The target is a thioredoxin domain-containing protein.

Target sequence: MWRKLTIIVVLLCLAGYAAYEQFAEKDQVVQEKPAKSEAAMKEIFARNGIEIGKSAPDFELAKIDGTNVKLSELKGKKVILNFWATWCGPCQQEMPDMEAFYKEHKENVEILAINYTPSEKGGGEEKVRNFAKEKGITFPILLDKNIDVTTAYKVITIPTSYFIDTEGVIQDKFIGPMTQKEMEKRIAKLK

Starting nanobody, numbered sequentially along its chain: ELQLVESGGGLVQAGGSLTVSCAASGDTSRILFMGWSRQAPGKERELVAEINMVGKTIYADTVKGRFTISRDNAKNTLYLQMNSLKPEDTAMYYCAALTAADSGMELHWGQGTQVTVSG

Co-folded model of the target and the binder:
């Protein structure tokens, strides 16, 4: 009787462990639930406070050259507002295309690359300047030192880009790295 | 690796106060902002409050003036002080942190702490 009970308990524990592994991988309970919840929460953060078709929240930030840019003063031009950081691999991936786009379109389109400056460990603002120099970036880079602009635009995934028409209205949002063709396509739809 | 553990939930009478806490441990050096969300029975999860790495705060309209988010950087602990509690504040409260990562940003969650407001 004692040996049979021990064997039964061991088998139930093994079966329970095997069932747990199958449920954990198939039912989307533990492993899928955190991922789905994370994606849903990112969408909620991204939607709050910014609506397509509304005026872009105004701001004034310093560029890395020390001069200021105020978004509302750029009415009359199409604006790409890009949120990024030096440590962001996908942000780096899109920069050659952004530079090519800027060189071709800067007469009619402004790029404002908003840097998440407090996240720039090991040098802060100077690290951003050195990064821009090393990468040959010529489009405007703005320093969001207080995270006011990143917060106002509810950016929790980078890179994120907003497309603002000549009247200062947000007409499009793109999450992830962009190609030059993607930028041109979206800019062409703006008024 | 970052871990978030909530505590301080419990049963409280309407009009009462409660503080919930979230202890962050592991690699806390890359946290960009922290916040609280909640999920009431039969409802979708909603944002309650957030605080960024320079201390600026945002609150949901339903809790403005009643709830206060704060962070103790020395202890890596996030707080939510809840005053003037209502039965509709009954929910599971989740701590969240957004961190810097090579692939972009990563969102982390705690397992939640239950707050129940009676009466």
């Amino acid at each position: 009787m004692w040996r049979k009970l021990t064997i039964i308990v061991v088998l139930l524990c093994l079966a329970g462990y095997a069932a747990y592994e199958q449920f954990a991988e198939k039912d989307q309970v533990v492993q899928e639930k955190p991922a789905k919840s994370e994606a849903a929460m990112k969408e909620i953060f991204a939607r709050n406070g910014i609506e397509i078709g509304k005026s872009a929240p105004d701001f004034e930030l310093a560029k890395i050259d020390g001069t200021n840019v105020k978004l509302s003063e750029l009415k009359g031009k199409k604006v790409i507002l890009n949120f990024w950081a030096t440590w962001c691999g996908p942000c780096q991936q899109e920069m050659p295309d952004m530079e090519a786009f800027y060189k071709e379109h800067k007469e009619n389109v402004e790029i404002l690359a908003i840097n998440y400056t407090p996240s720039e460990k090991g040098g802060g603002e100077e690290k951003v300047r050195n990064f821009a120099k090393e990468k040959g970036i010529t489009f405007p880079i703005l320093l969001d030192k207080n995270i006011d602009v990143t917060t106002a635009y509810k950016v929790i995934t980078i890179p994120t880009s907003y497309f603002i028409d000549t009247e200062g209205v947000i007409q499009d949002k793109f999450i992830g790295p962009m190609t030059q063709k993607e930028m041109e396509k979206r800019i062409a739809k703006l008024k | 690796e970052l871990q978030l553990v909530e505590s301080g939930g419990g049963l409280v009478q309407a009009g009462g106060s409660l503080t919930v806490s979230c202890a962050a441990s592991g690699d806390t050096s890359r946290i960009l902002f922290m916040g609280w969300s909640r999920q009431a029975p039969g409802k979708e999860r909603e944002l309650v409050a957030e605080i960024n790495m320079v201390g600026k705060t945002i609150y949901a309209d339903t809790v403005k003036g009643r709830f206060t988010i704060s962070r103790d950087n020395a202890k890596n602990t996030l707080y939510l002080q809840m005053n003037s509690l209502k039965p509709e504040d009954t929910a599971m409260y989740y701590c969240a942190a957004l961190t810097a990562a090579d692939s972009g940003m990563e969102l982390h969650w705690g397992q939640g702490t239950q707050v129940t407001v009676s009466g």

Nothing here has been measured; all structures and effects on binding are a model's predictions.

Here A100L, in the binder's CDR3 loop, is examined. Predicted binding to the target is diminished by it. The original alanine rests against target W87, whereas the leucine mutant cannot be placed reliably on the target. There may be room for only a small side chain beside this tryptophan, and the starting design stands.

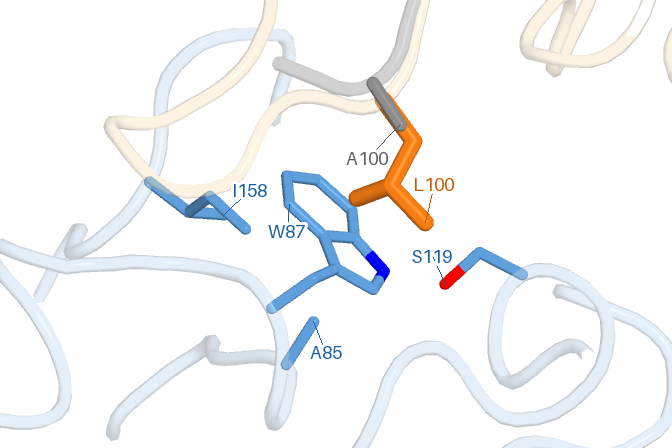
A100L overlaid on the earlier design's pose, with the old side chain gray, the new one orange, and target A85, W87, S119 and I158 blue. Dashes in these pictures mark polar contacts in a single prediction; a bond that most other predictions lack is treated as absent in the text.

Binding-wise, the CDR3 mutant L107V is predicted to be impaired. The leucine lies against M41 and F45 on a target helix, and with valine no dependable binding arrangement emerges. Valine is also hydrophobic but is shorter, so it may lack the necessary reach.

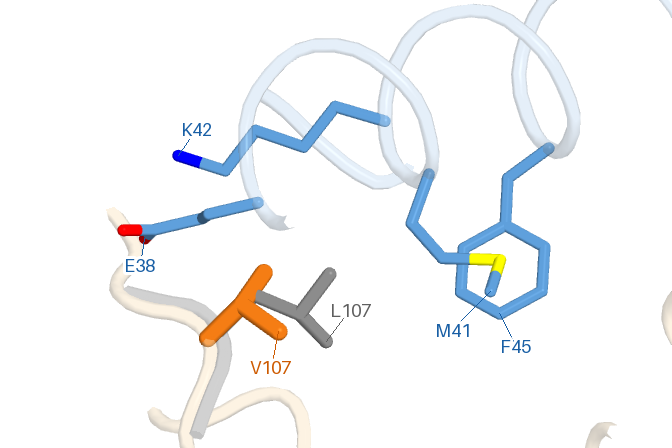
L107V overlaid on the earlier pose, near target M41 and F45.

Predicted affinity for the CDR2 mutant M53I goes down. Methionine touches target P118, S119 and I147, while the mutant's placement is uncertain. A flexible, unbranched chain probably follows this surface better than isoleucine, which branches next to the backbone.

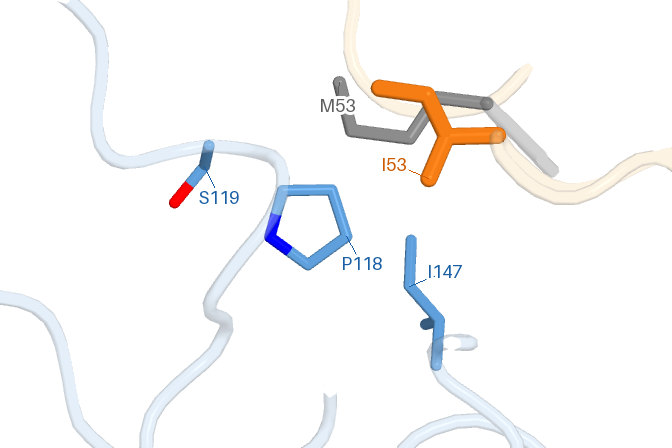
M53I overlaid on the earlier pose, near target P118, S119 and I147.

The next replacement is S29L, in CDR1. It weakens modelled binding. The serine has a backbone hydrogen bond with target K121, and the mutant has no well-defined pose. Changing a side chain need not break a backbone bond, so the contacts leave the cause open.

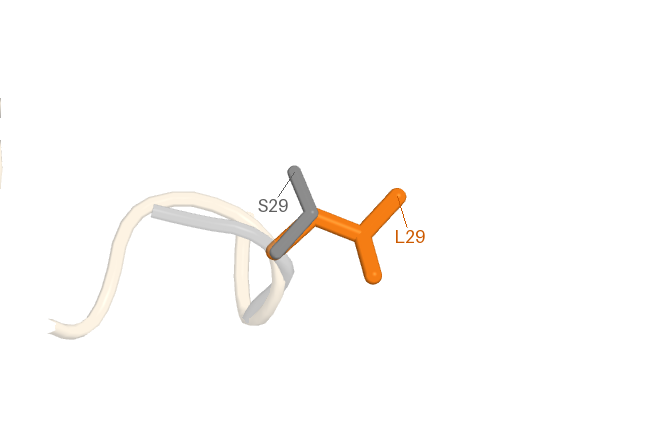
S29L overlaid on the earlier pose, with no target residue close enough to draw.

In computed binding, the CDR3 mutant L98I is greatly improved. Both leucine and isoleucine sit against target I156, so the contacts alone do not explain the gain. Moving the branch point may give a snugger hydrophobic fit at the same size. This mutant becomes the best design so far, and L98I is carried forward.

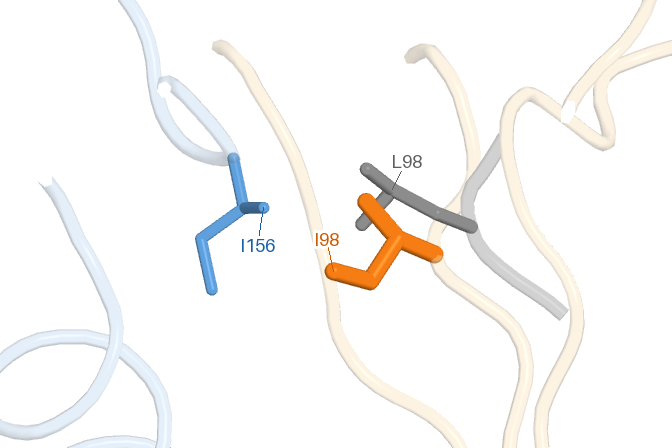
L98I beside target I156.

Predicted affinity for the CDR2 mutant K56T falls sharply from that of the L98I design. The positively charged lysine forms a salt bridge with target D148. Threonine is short and neutral, and losing that charge pairing plausibly explains why the mutant finds no convincing pose.

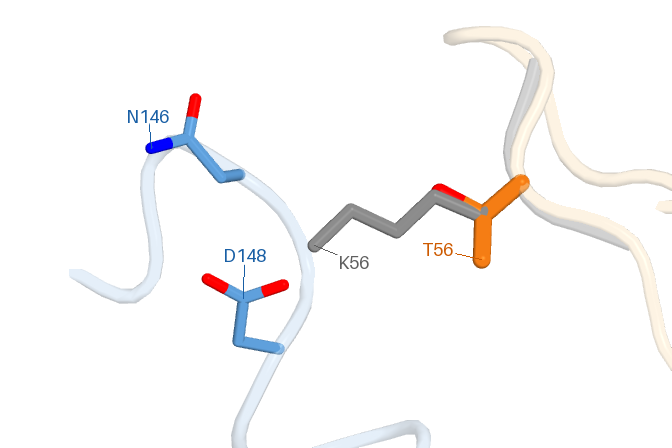
K56T overlaid on the earlier pose, near target N146 and D148.

Here K56V is examined at the same position. Expected binding is greatly diminished by it. Valine cannot form the salt bridge to target D148 either, and the placement is again unreliable. Polar and nonpolar replacements of similar size fare alike, suggesting that lysine's charge and reach are what matter, and it is kept.

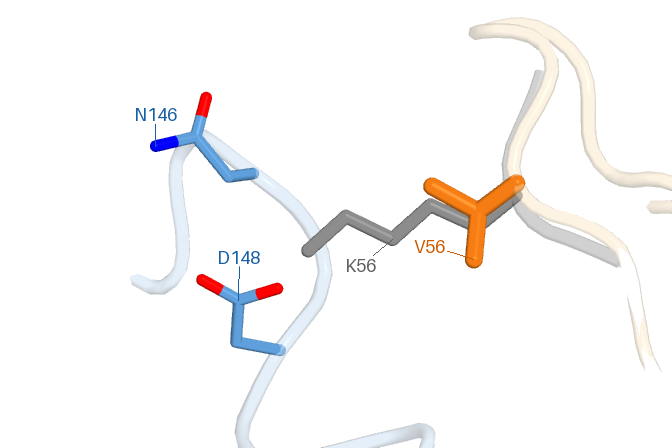
K56V overlaid on the earlier pose, near target N146 and D148.

Binding-wise, the L107H mutant is predicted to be improved. In the best design so far, the leucine lies along target A40, E43 and I44. Histidine instead hydrogen-bonds to the backbone of target I156, something a hydrocarbon side chain cannot do. Elsewhere, binder framework residue R45 gains contact with target I44, while binder I58 and M105 lose contact with target T151 and W87, respectively. The new hydrogen bond may anchor CDR3 well enough to outweigh those losses. L107H is carried forward alongside L98I.

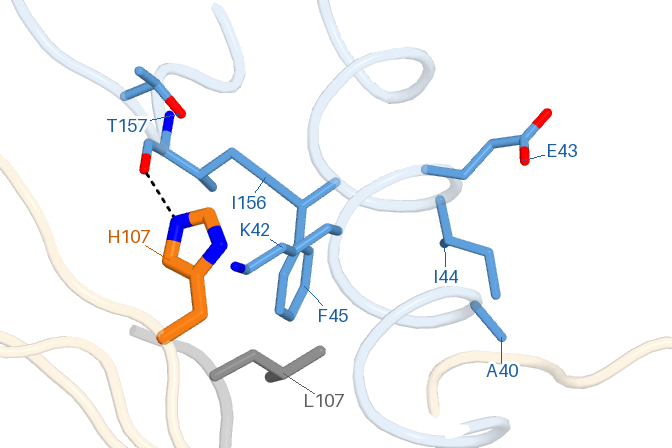
L107H among target A40, E43, I44 and I156.

Predicted affinity for the CDR2 mutant N52E drops steeply. Asparagine sits against target I147, and with glutamate the model cannot settle on a complex. A longer, charged side chain is probably costly beside this hydrophobic residue, especially with the target's acidic D148 next in the chain.

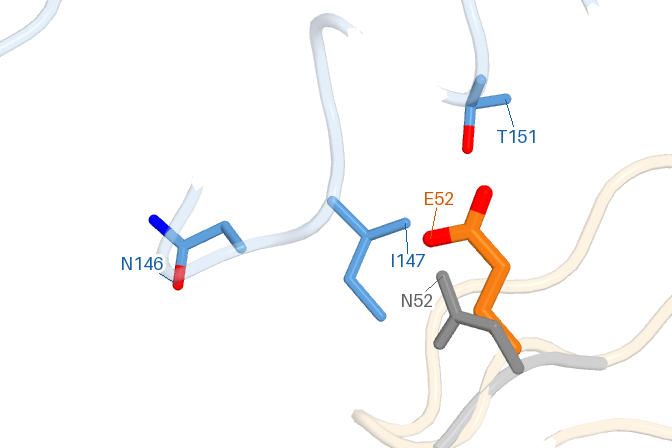
N52E overlaid on the earlier pose, near target N146, I147 and T151.

Now A100Y is examined. Modelled binding is much weakened by it. Tyrosine keeps alanine's contact with target W87 and also reaches S119, but binder N52 comes away from target I147. As with leucine here, bulk seems to disturb the surrounding fit, so an added contact need not mean a better interface.

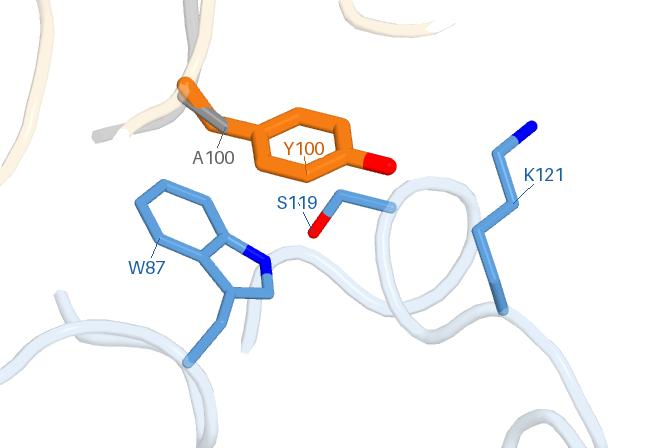
A100Y with target W87, S119 and K121.

In computed binding, the M53F mutant is severely impaired. Of methionine's target partners P118, S119 and I147, phenylalanine retains only P118. Its binder neighbours suffer too, as N52 loses target I147 and V54 loses target P118. The rigid ring may keep this part of CDR2 from seating closely.

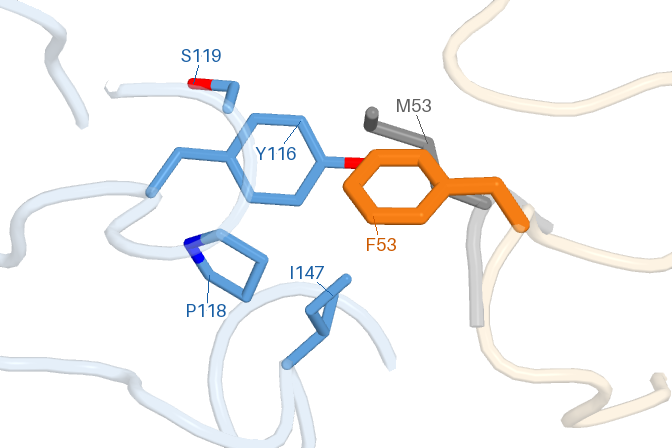
M53F with target Y116, P118, S119 and I147.

Predicted affinity for the CDR1 mutant L32M goes down. Both side chains meet the target's aromatic W87 and Y116. The contact changes lie in CDR2, where binder K56 picks up target N146 and binder M53 loses target I147. That loss may contribute, though the local contacts offer no explanation.

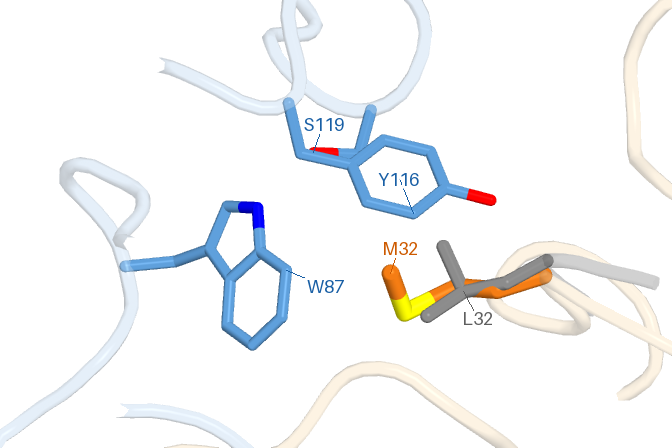
L32M with target W87, Y116 and S119.

Here M53T is examined. Expected binding is reduced by it. Threonine makes no consistent contact with the target, leaving methionine's patch of P118, S119 and I147 without this partner. Taken with isoleucine and phenylalanine, it suggests that the position needs both length and flexibility, and methionine stays.

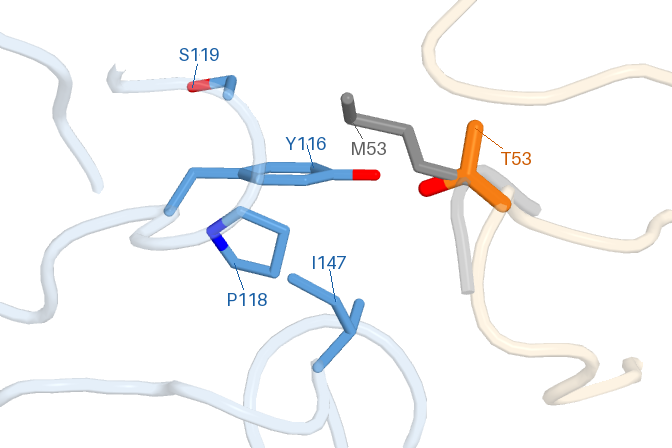
M53T with target Y116, P118, S119 and I147.

Binding-wise, the CDR3 mutant M105G is predicted to be heavily impaired. Methionine nestles among target Y116, I156, T157 and I158, and without it no trustworthy pose is found. Glycine removes the side chain that covers this largely hydrophobic patch and may also loosen the loop; either could account for the loss.

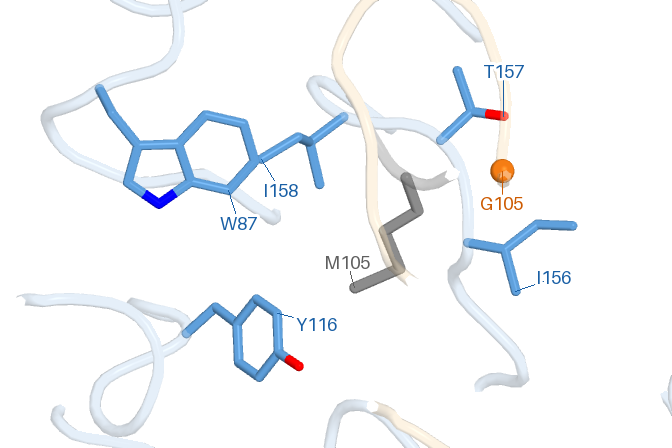
M105G overlaid on the earlier pose, near target Y116, I156, T157 and I158.

Predicted affinity for the I98Y mutant declines. In the best design so far, isoleucine touches both target F45 and I156, whereas tyrosine meets I44 instead. Binder R45 loses its own contact with I44, although binder I58 regains target T151. The ring is probably too large for the space that isoleucine occupies.

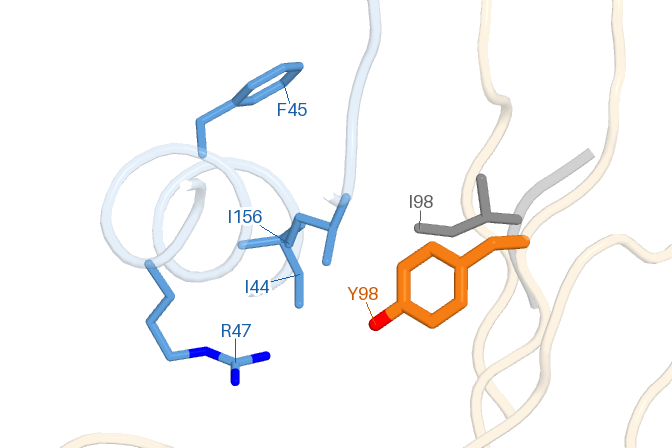
I98Y with target I44, F45, R47 and I156.

Next, H107M is examined. Modelled binding is diminished by it. Methionine leans on target E43 and I44, much as leucine does, and gives up the hydrogen bond to the target's I156 backbone. Binder I58 gains target T151, while binder W109 loses target M41. This supports the inference that histidine's polar contact is worth more here than packing along the helix.

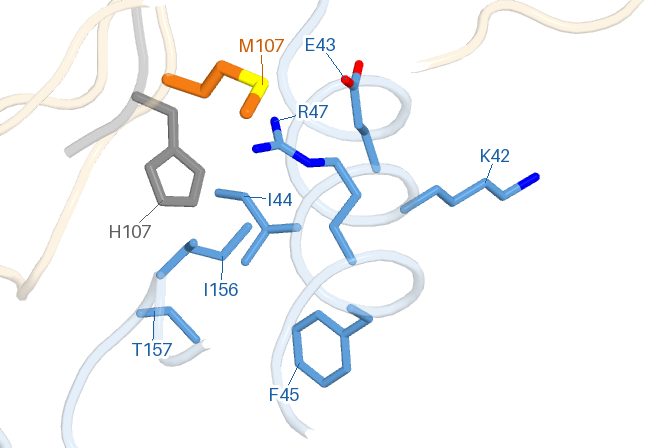
H107M with target E43, I44, F45 and I156.

In computed binding, the CDR3 mutant D102I is essentially unchanged. Both residues hydrogen-bond to target G89 backbone to backbone, which probably explains why so different a side chain is tolerated. Elsewhere, binder I58 gains target T151 and binder H107 gains packing against target I44 and I156, while binder R45 and W109 lose target I44 and M41, respectively. With no clear advantage to the replacement, aspartate is retained.

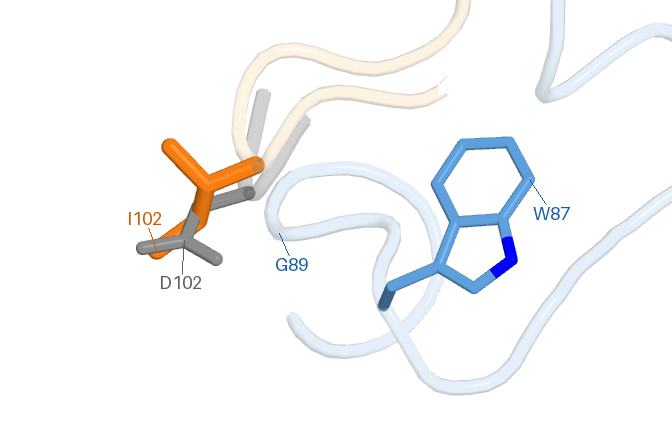
D102I with target W87 and G89.

The best design overall carries L98I and L107H. It is predicted to bind far better than the starting nanobody, and its interface is modelled with confidence.

Final sequence: ELQLVESGGGLVQAGGSLTVSCAASGDTSRILFMGWSRQAPGKERELVAEINMVGKTIYADTVKGRFTISRDNAKNTLYLQMNSLKPEDTAMYYCAAITAADSGMEHHWGQGTQVTVSG

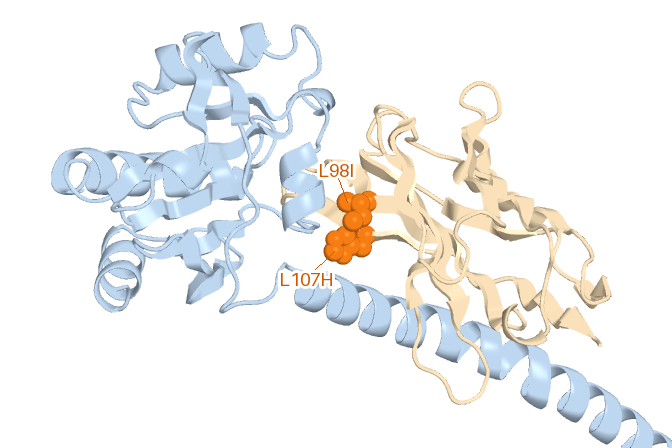
The whole final complex, with the target pale blue, the binder pale orange and the side chains changed by L98I and L107H as orange spheres.

The predictions favor a binder whose CDR3 fits closely around target I156. That means isoleucine at binder position 98 against target F45 and I156, methionine at 105 across target Y116 and I156 to I158, and histidine at 107 to hydrogen-bond with the target backbone. Binder position 100 does best with a small alanine against target W87, while 102 bonds through its backbone and accepts either aspartate or isoleucine.

In the binder's CDR2, the predictions favor a compact, neutral asparagine at 52, a long, flexible methionine at 53 over target P118, S119 and I147, and a positive lysine at 56 to pair with target D148. In CDR1, serine at 29 and leucine at 32 are preferred, though each is compared with only one alternative.

The replacements most to be avoided, by predicted binding, are those that remove the lysine at 56 or the side chain at 105, put glutamate at 52, or place an aromatic ring at 53 or 100. Hydrophobic character alone appears insufficient for this target: even among similar side chains, the predictions depend on length and on where the chain branches.